The target is a Rieske domain-containing protein.

Target sequence: MFIALERLINLDEGYRRSFQVAGRSLLLLVVEGQPVLLENRCPHQGASLHDASLQGRVLRCARHGVEFDLRSGQALNAQCTGLSLLHTAYDGDRIGVDL

Starting nanobody, numbered sequentially along its chain: DVQLVESGGGLVQAGGSLGLSCAASGTRYVIYLMGWYRQAPGKQREMVATSAISGRITYADSAKGRFTISRDNAKNTVYLQMNSLKPEDTAVYYCNYVVYRKGVGEVAYWGQGTQVTVSS

In silico complex, binder last:
């Protein structure tokens, strides 16, 4: 089931937006020309990642400063599970997710 | 901005094969369409194959069954495998990338081209 999130024309560098999809909070980012879709929940203690800082491909949770690599999802400075990364899907001029 | 670098062209005998590649640098934009076009002397530039970010692939009739386009989104690279080459495939081959730029709209980028020559 494809669920549209955003138009491709709106995806520019630095894009960040959260979405409520099927009871889940998802975060869509564009970093170095690559769309990244993830659950909007820090694996450390569940804080929203909406306000996380971003340096290159490293996402830093605002609550406790845990840093994650956006390519692998792995935590870089803490012992916790990684980000929940989702595959992006496309239909026409839209990016979304298959759930 | 986006800079495109083509490689893989050259001289080949009829019936032979060549693989082309094109890598983009300056990767600030999501590239939603990658493609290959060609222009023979005295002719207009024509589409050979395109690959959308969705996975949709389109071939010109002259390319179907002989050419295969593929793309690597992580490397922003598009490929064209050309088999069973004919003298009429002789042309300059151009890669083409299409992005959306906020405030501008759809923007196409073109490589400088790579010569493919097929001798009989």
């Amino acid at each position: 089931m494809f669920i549209a999130l955003e138009r491709l024309i709106n995806l520019d560098e630095g894009y960040r937006r959260s979405f409520q999809v099927a009871g889940r909070s998802l975060l869509l980012l564009v970093v170095e020309g690559q769309p990244v879709l993830l659950e909007n929940r820090c694996p450390h203690q569940g804080a929203s990642l909406h306000d996380a800082s971003l340096q290159g491909r490293v996402l830093r949770c605002a609550r406790h400063g845990v840093e994650f690599d956006l390519r692998s999802g792995q935590a870089l400075n803490a012992q916790c599970t990684g980000l929940s990364l989702l595959h992006t899907a496309y239909d026409g001029d839209r990016i979304g997710v298959d759930l | 901005d986006v800079q495109l670098v083509e490689s893989g062209g050259g001289l080949v005998q009829a019936g032979g094969s060549l693989g082309l590649s094109c890598a983009a640098s300056g990767t600030r934009y999501v590239i939603y369409l990658m493609g290959w076009y060609r222009q023979a002397p005295g002719k207009q530039r024509e589409m050979v194959a395109t690959s959308a970010i969705s996975g949709r692939i389109t071939y010109a009739d002259s390319a179907k069954g002989r050419f295969t386009i593929s793309r690597d989104n992580a490397k922003n690279t598009v490929y064209l495998q050309m088999n069973s080459l004919k003298p009429e495939d002789t042309a300059v081959y151009y890669c083409n990338y299409v992005v959306y730029r906020k405030g501008v709209g759809e923007v196409a980028y073109w490589g400088q081209g790579t010569q493919v020559t097929v001798s009989s």

Every structure and outcome here comes from comparing computer predictions, not from measurement.

Q: What does p.Tyr100Ser do in the nanobody's CDR3? The starting design, our initial reference, has no reliable placement on the target, so Tyr100 has no assignable partners.

A: The edit is predicted to be damaging, and the reference stays. Trading the aromatic ring for a small hydroxyl side chain leaves the placement uncertain, so contacts cannot explain the result.

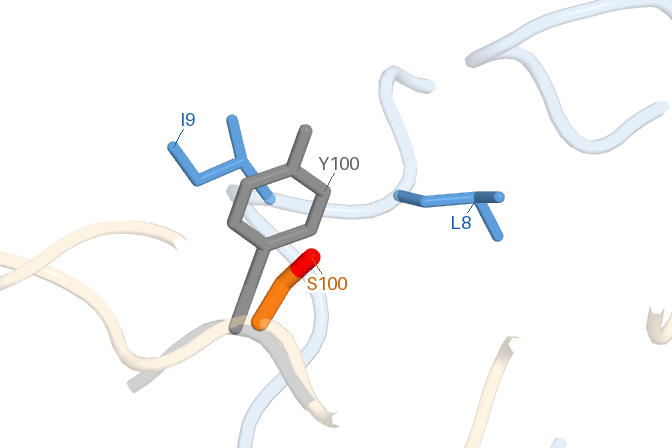
The p.Tyr100Ser edit with target Leu8 and Ile9; close-ups show the old side chain in gray, the new one in orange and target residues in blue. Dashes in these pictures mark polar contacts in a single prediction; only those that persist from model to model count as bonds in the text.

Q: How does a mutant with p.Arg28Asn in CDR1 and p.Ile53Val in CDR2 fare? Neither original residue has known contacts.

A: The pair is predicted to be damaging and is dropped. It removes a positive charge and trims a hydrophobic side chain, but the complex remains ill defined, and neither edit can be singled out.

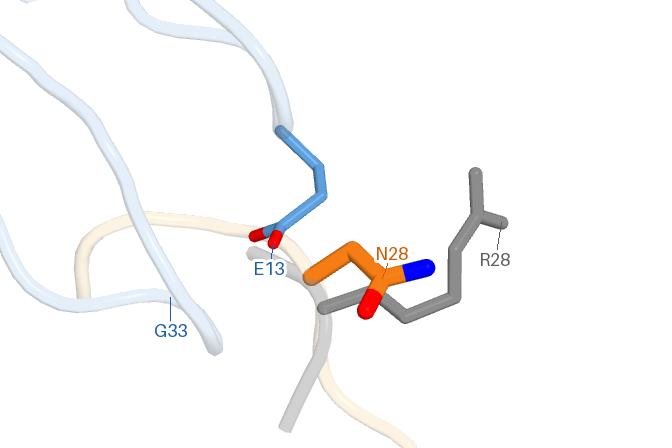
The p.Arg28Asn edit with target Glu13 and Gly33.

Q: What about p.Arg28Gln with p.Tyr32His, at two CDR1 positions whose partners are unresolved?

A: Again the prediction is damaging, leaving the reference unchanged. Glutamine is polar but uncharged, and histidine offers a smaller ring than tyrosine. Without a dependable model of the complex, the cause stays open.

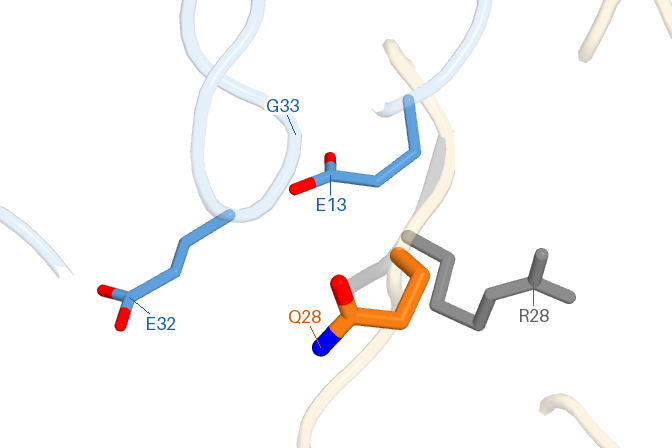
The p.Arg28Gln edit with target Glu13, Glu32 and Gly33.

Q: What does p.Ile53Val do alone, with the isoleucine's contacts still unknown?

A: It is predicted to be damaging in this background and is not kept. Valine preserves the branched shape with one carbon fewer. The mutant finds no clear position on the target, so no structural reason can be given.

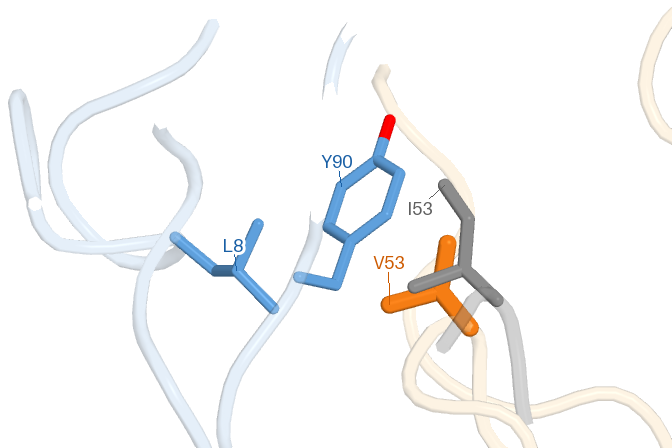
The p.Ile53Val edit with target Leu8 and Tyr90.

Q: Suppose p.Ile53Asp is combined with p.Lys102Asn in CDR3, where the old residue likewise has no established partner. What follows?

A: The combination is predicted to be damaging, so the starting design remains the reference. Both edits shift the binder's charge in the negative direction, but the placement is too uncertain to show whether that matters.

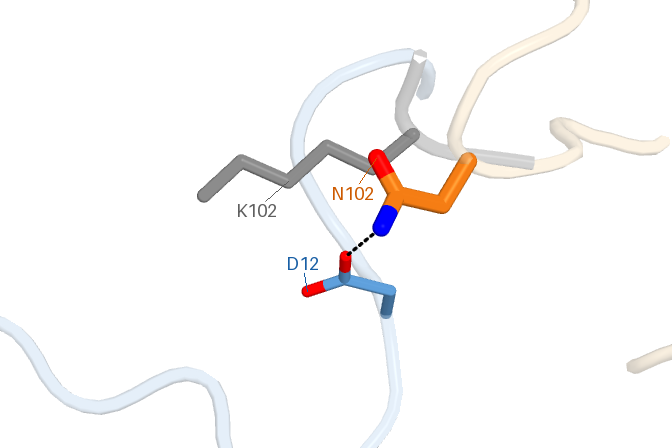
The p.Lys102Asn edit with target Asp12.

Q: What happens with p.Tyr29Arg in CDR1 and p.Ser54Asp in CDR2, which replace two uncharged residues of undetermined contacts?

A: This mutant is predicted to be advantageous and becomes the reference. A defined interface appears, with binder Arg29 forming a salt bridge to target Asp12. Binder Asp54 rests against target Tyr90 and Asp91 and hydrogen-bonds to the backbone of Gly92, despite the nearby negative charge of Asp91. The new polar contacts plausibly anchor the two loops, though their contributions cannot be separated.

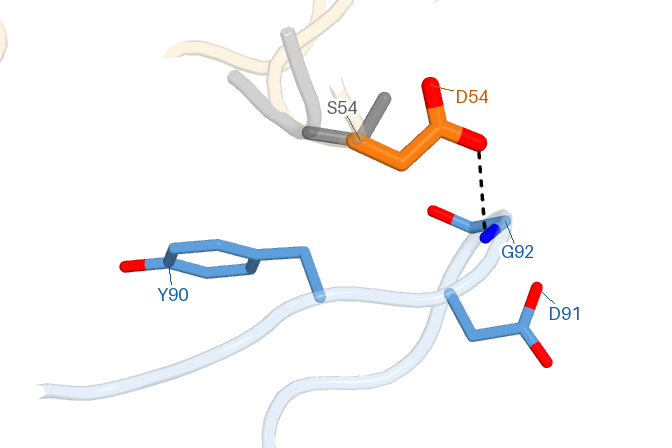
The p.Ser54Asp edit with target Tyr90, Asp91 and Gly92.

Q: How do p.Thr27Phe, p.Tyr32Phe and p.Ile53Val perform together? Binder Thr27 grazes target Glu32 and Gly33, while binder Tyr32 and Ile53 lie against target Leu8 and Tyr90, respectively.

A: The trio is predicted to be advantageous, and all three edits enter the reference. Each new residue keeps its predecessor's partners. Elsewhere, binder Val30 gains contact with target Leu8 and Tyr90, while hydrogen bonds disappear between the backbones of binder Arg28 and target Glu13, and between binder Asn76 and target Gln34. Better hydrophobic packing may outweigh those losses. Since p.Ile53Val alone is unfavorable in the starting design, it may depend on context or simply be carried along.

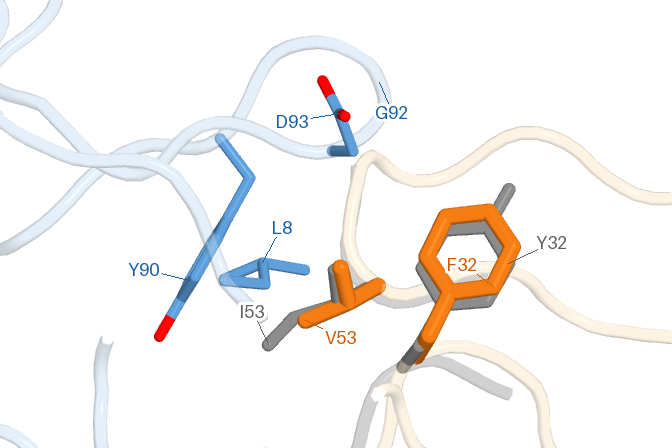
The p.Ile53Val and p.Tyr32Phe edits with target Leu8, Tyr90, Gly92 and Asp93.

Q: Binder Tyr100 now sits against target Leu8, Ile9 and Asp93. What is the effect of p.Tyr100Lys?

A: The prediction is advantageous, making this mutant the reference. Lys100 lets go of target Leu8 but still meets Ile9 and Asp93, and binder Phe32 also reaches Asp93. Lysine may suit this mixed surface by offering a hydrocarbon stem and a positive tip, although no salt bridge is seen.

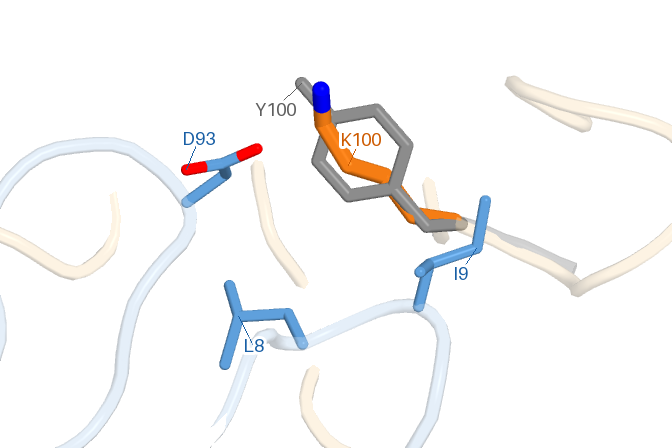
The p.Tyr100Lys edit with target Leu8, Ile9 and Asp93.

Q: What comes of p.Val30Phe with p.Phe32Pro? Binder Val30 nestles among target Leu8, Pro35 and Tyr90, and binder Phe32 meets target Leu8 and Asp93.

A: These edits are predicted to be severely damaging and are discarded. The nanobody no longer has a reliable placement. A phenyl ring may be too bulky for the valine's space, while proline removes an aromatic surface and constrains the backbone; either could be responsible.

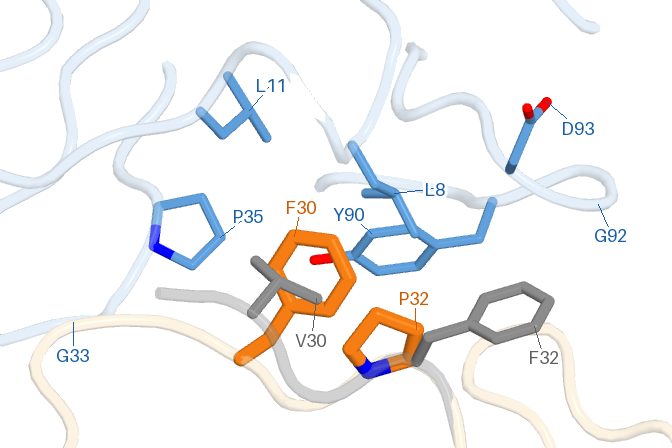
The p.Val30Phe and p.Phe32Pro edits, laid onto the reference's pose, with target residues including Leu8, Pro35, Tyr90 and Asp93.

Q: And p.Phe32Leu with p.Arg101Ser? The binder's phenylalanine contacts target Leu8 and Asp93, whereas its CDR3 arginine only brushes target Ile9.

A: A strongly damaging effect is predicted, so the reference stands. Binder Leu32 makes only glancing contact with target Leu8, and binder Ser101 still skims Ile9. A new salt bridge from binder Lys100 to target Asp93 does not compensate. Loss of the ring's packing is a likely cause, though the missing arginine could also matter.

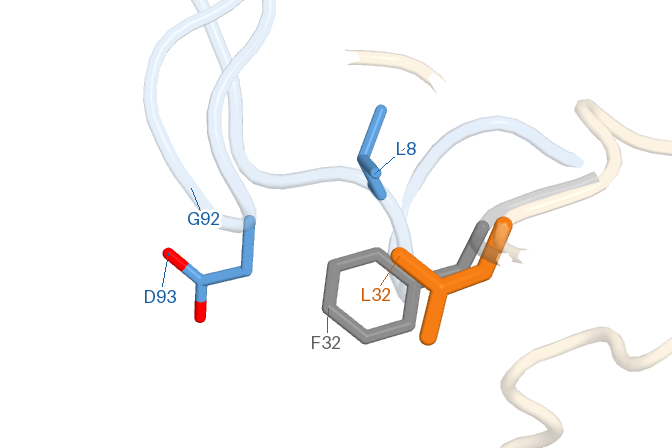
The p.Phe32Leu edit with target Leu8, Gly92 and Asp93.

Q: Binder Phe27 lightly touches target Glu32 and Gly33. What does p.Phe27Arg do?

A: It is predicted to be severely damaging and is rejected. The complex becomes ill defined, even though arginine might seem a match for the nearby glutamate. Such a faint original contact does not explain so large an effect; an altered CDR1 shape is one possibility.

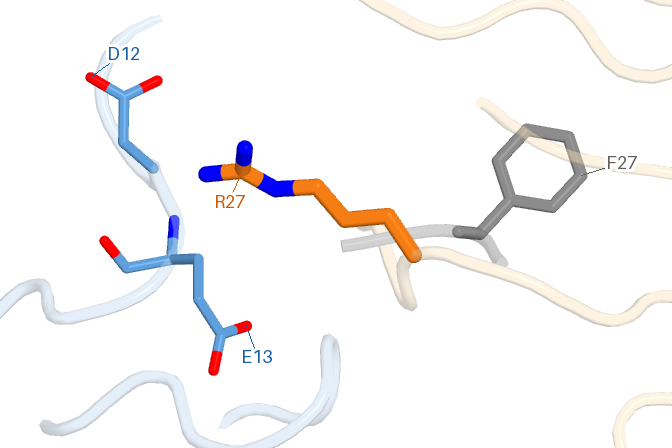
The p.Phe27Arg edit, laid onto the reference's pose, with target Asp12 and Glu13.

Q: How does p.Arg28Ser with p.Arg29Tyr fare? Binder Arg28 lies along target Glu13 and forms a salt bridge with it. Binder Arg29 does likewise with target Asp12, and also hydrogen-bonds to the target backbone at Leu8 and Leu11.

A: The pair is predicted to be highly damaging and is not adopted. No trustworthy placement remains. Neither replacement is positively charged, so the likely reason is the loss of charge pairing with the two adjacent target acids.

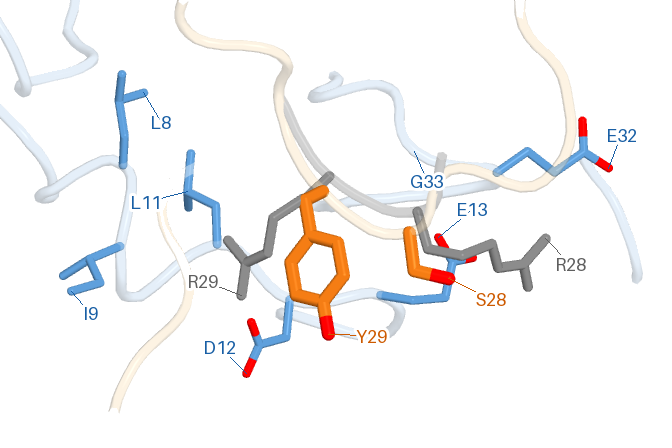
The p.Arg28Ser and p.Arg29Tyr edits with target residues including Leu8, Leu11, Asp12 and Glu13.

Q: What if p.Arg28Ala accompanies p.Phe32Leu? The old arginine pairs with target Glu13, and the old ring leans on target Leu8 and Asp93.

A: This too is predicted to be severely damaging, and the reference holds. The mutant's position is unresolved. Alanine cannot form a salt bridge and leucine lacks a broad flat face, so ionic and packing contacts may suffer together.

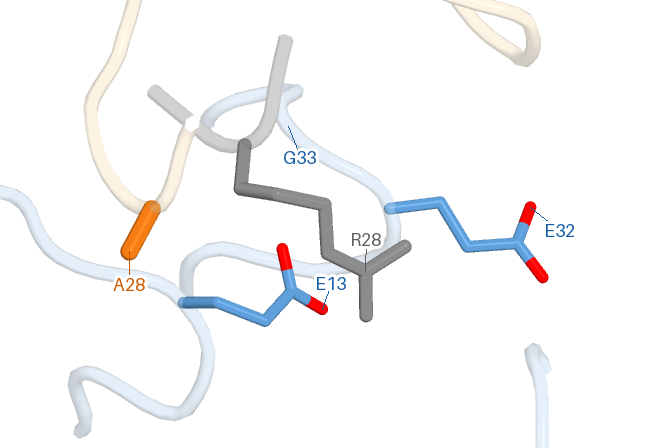
The p.Arg28Ala edit with target Glu13, Glu32 and Gly33.

Q: What results from p.Phe32Leu with p.Val53Ala? Binder Phe32 adjoins target Leu8 and Asp93, and binder Val53 rests on target Tyr90.

A: The predicted effect is very damaging, and neither edit is kept. The nanobody cannot be placed reliably, perhaps because both hydrophobic side chains shrink. Every mutant containing p.Phe32Leu fares much worse, which suggests that the ring matters, although that edit is never isolated.

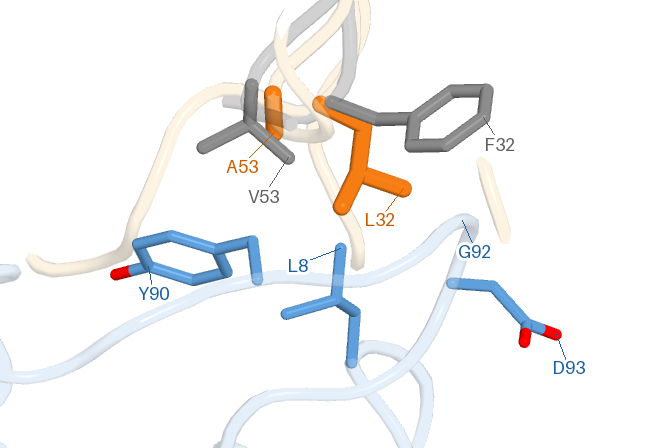
The p.Phe32Leu and p.Val53Ala edits, laid onto the reference's pose, with target Leu8, Tyr90, Gly92 and Asp93.

Q: What about p.Arg28His with p.Val53Tyr, replacing binder partners of target Glu13 and Tyr90, respectively?

A: Together they are predicted to be severely damaging, leaving the reference in place. No clear interface survives. Histidine is shorter than arginine and mostly neutral, so it probably pairs poorly with the glutamate, while the added tyrosine may crowd target Tyr90.

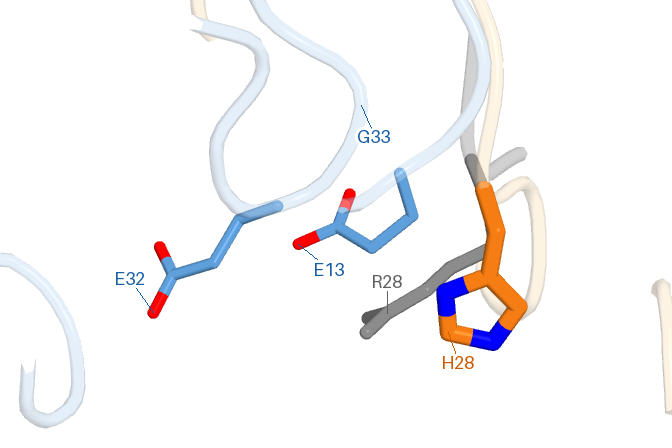
The p.Arg28His edit with target Glu13, Glu32 and Gly33.

Q: How do p.Arg29Lys and p.Val30Leu behave? Binder Arg29 engages target Asp12 and the backbone of Leu8 and Leu11; binder Val30 touches target Leu8, Pro35 and Tyr90.

A: The mutant is predicted to be damaging and is set aside. Binder Lys29 keeps the salt bridge and backbone hydrogen bonds, adding one to target Ile9, but loses packing against Asp12. Binder Leu30 gives up target Leu8 and gains a backbone hydrogen bond with target Gly33. Binder Arg56 forms a salt bridge with target Asp91, while binder Phe32 and Lys100 lose their packing against target Asp93. The extra polar contacts seem not to repay a poorer fit.

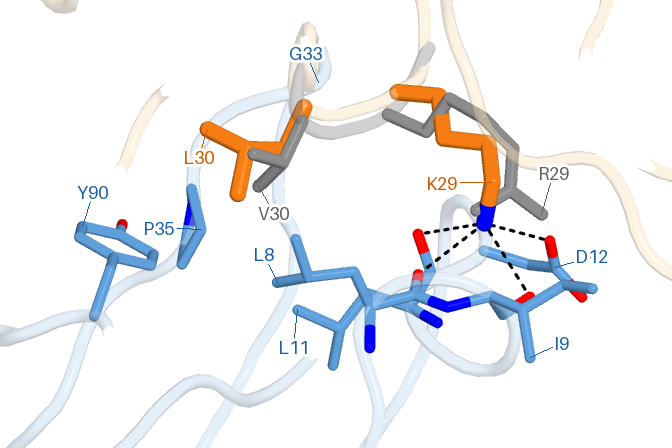
The p.Arg29Lys and p.Val30Leu edits with target residues including Leu8, Asp12, Gly33, Pro35 and Tyr90.

Q: What does p.Phe27Gln do, where the binder's ring just reaches target Glu32 and Gly33?

A: It is predicted to be damaging, so phenylalanine stays. Glutamine grazes the same residues, and contacts therefore offer no explanation. Taken with p.Phe27Arg, the result hints that this position prefers a nonpolar side chain.

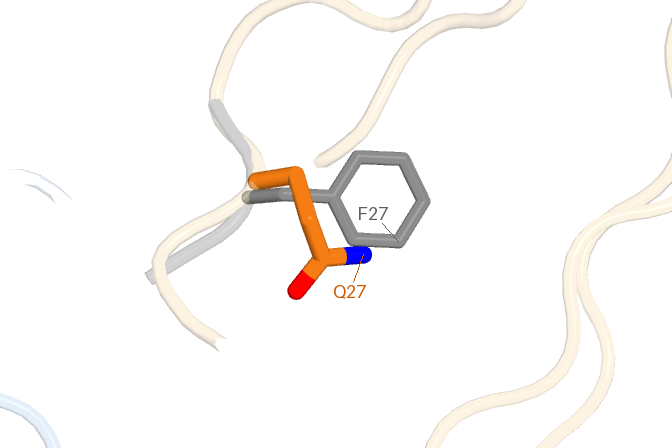
The p.Phe27Gln edit, with no target residue close enough to be drawn.

Q: What happens with p.Arg28Gln and p.Val30Thr? The binder's arginine pairs with target Glu13, and its valine meets target Leu8, Pro35 and Tyr90.

A: The prediction is severely damaging, and both edits are dropped. The placement becomes uncertain. Glutamine removes the charge, while threonine keeps valine's shape but brings a hydroxyl to a hydrophobic patch. Either change could undermine the interface.

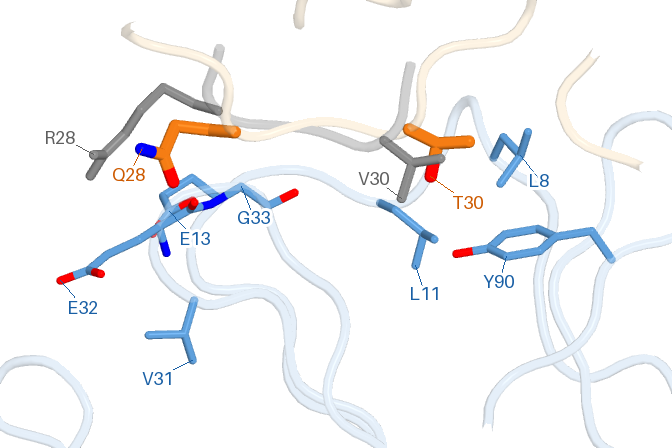
The p.Val30Thr and p.Arg28Gln edits, laid onto the reference's pose, with target residues including Leu8, Glu13 and Tyr90.

Q: How does p.Phe27Leu with p.Lys100Leu fare? Binder Phe27 skims target Glu32 and Gly33, and binder Lys100 lies against target Ile9 and Asp93.

A: The pair is predicted to be advantageous and becomes the reference. Binder Leu27 has no consistent target contact, while binder Leu100 keeps target Ile9 and releases Asp93. Leucine may suit the hydrophobic Ile9, or position 27 may act through the loop's shape; neither edit is tested alone.

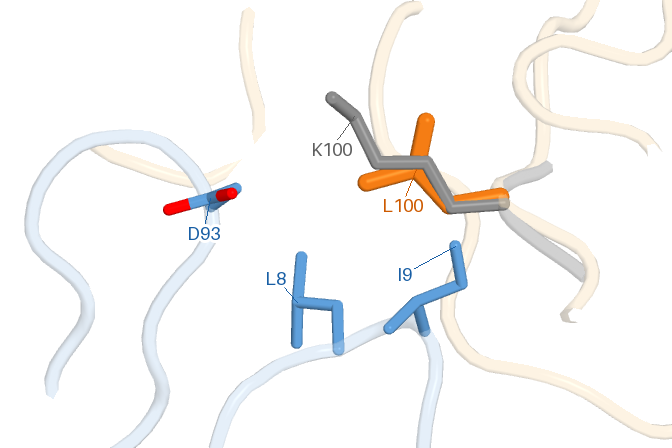
The p.Lys100Leu edit with target Leu8, Ile9 and Asp93.

This mutant is the best design overall, predicted to be far better than the start and to have a well-defined interface. Relative to the start, it carries p.Thr27Leu, p.Tyr29Arg, p.Tyr32Phe, p.Ile53Val, p.Ser54Asp and p.Tyr100Leu.

Final sequence: DVQLVESGGGLVQAGGSLGLSCAASGLRRVIFLMGWYRQAPGKQREMVATSAVDGRITYADSAKGRFTISRDNAKNTVYLQMNSLKPEDTAVYYCNYVVLRKGVGEVAYWGQGTQVTVSS

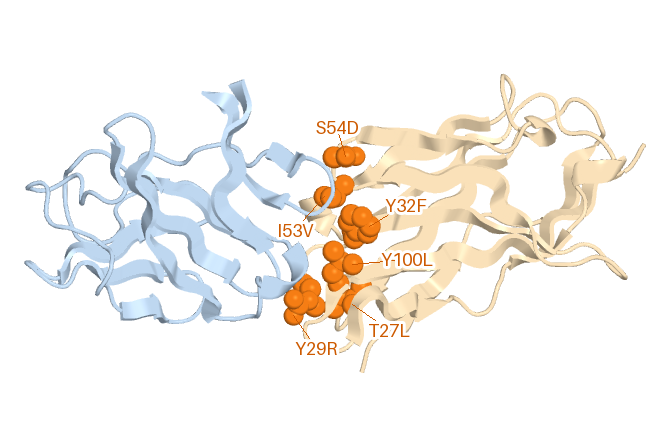
The whole final complex, with the target in pale blue, the binder in pale orange and side chains that differ from the start as orange spheres.

Against this target, the predictions favor positive charges beside closely fitted hydrophobic side chains. In CDR1, that means arginines at 28 and 29 for target Glu13 and Asp12, a compact valine at 30 for target Leu8, Pro35 and Tyr90, and phenylalanine at 32 against target Asp93. In CDR2, they favor valine at 53 on target Tyr90 and aspartate at 54, which accepts a hydrogen bond from the backbone of target Gly92. Binder Leu100 supplies an aliphatic surface for target Ile9, and hydrogen bonds join binder Lys102 to target Asn10 and framework Asn73 to target Gln34.

The predictions disfavor arginine or glutamine at binder position 27, despite its marginal contact. They also argue against neutralizing the two CDR1 arginines, making 30 larger or polar, removing the aromatic ring at 32, or greatly changing the size of 53, though these warnings rest on mutants with combined edits.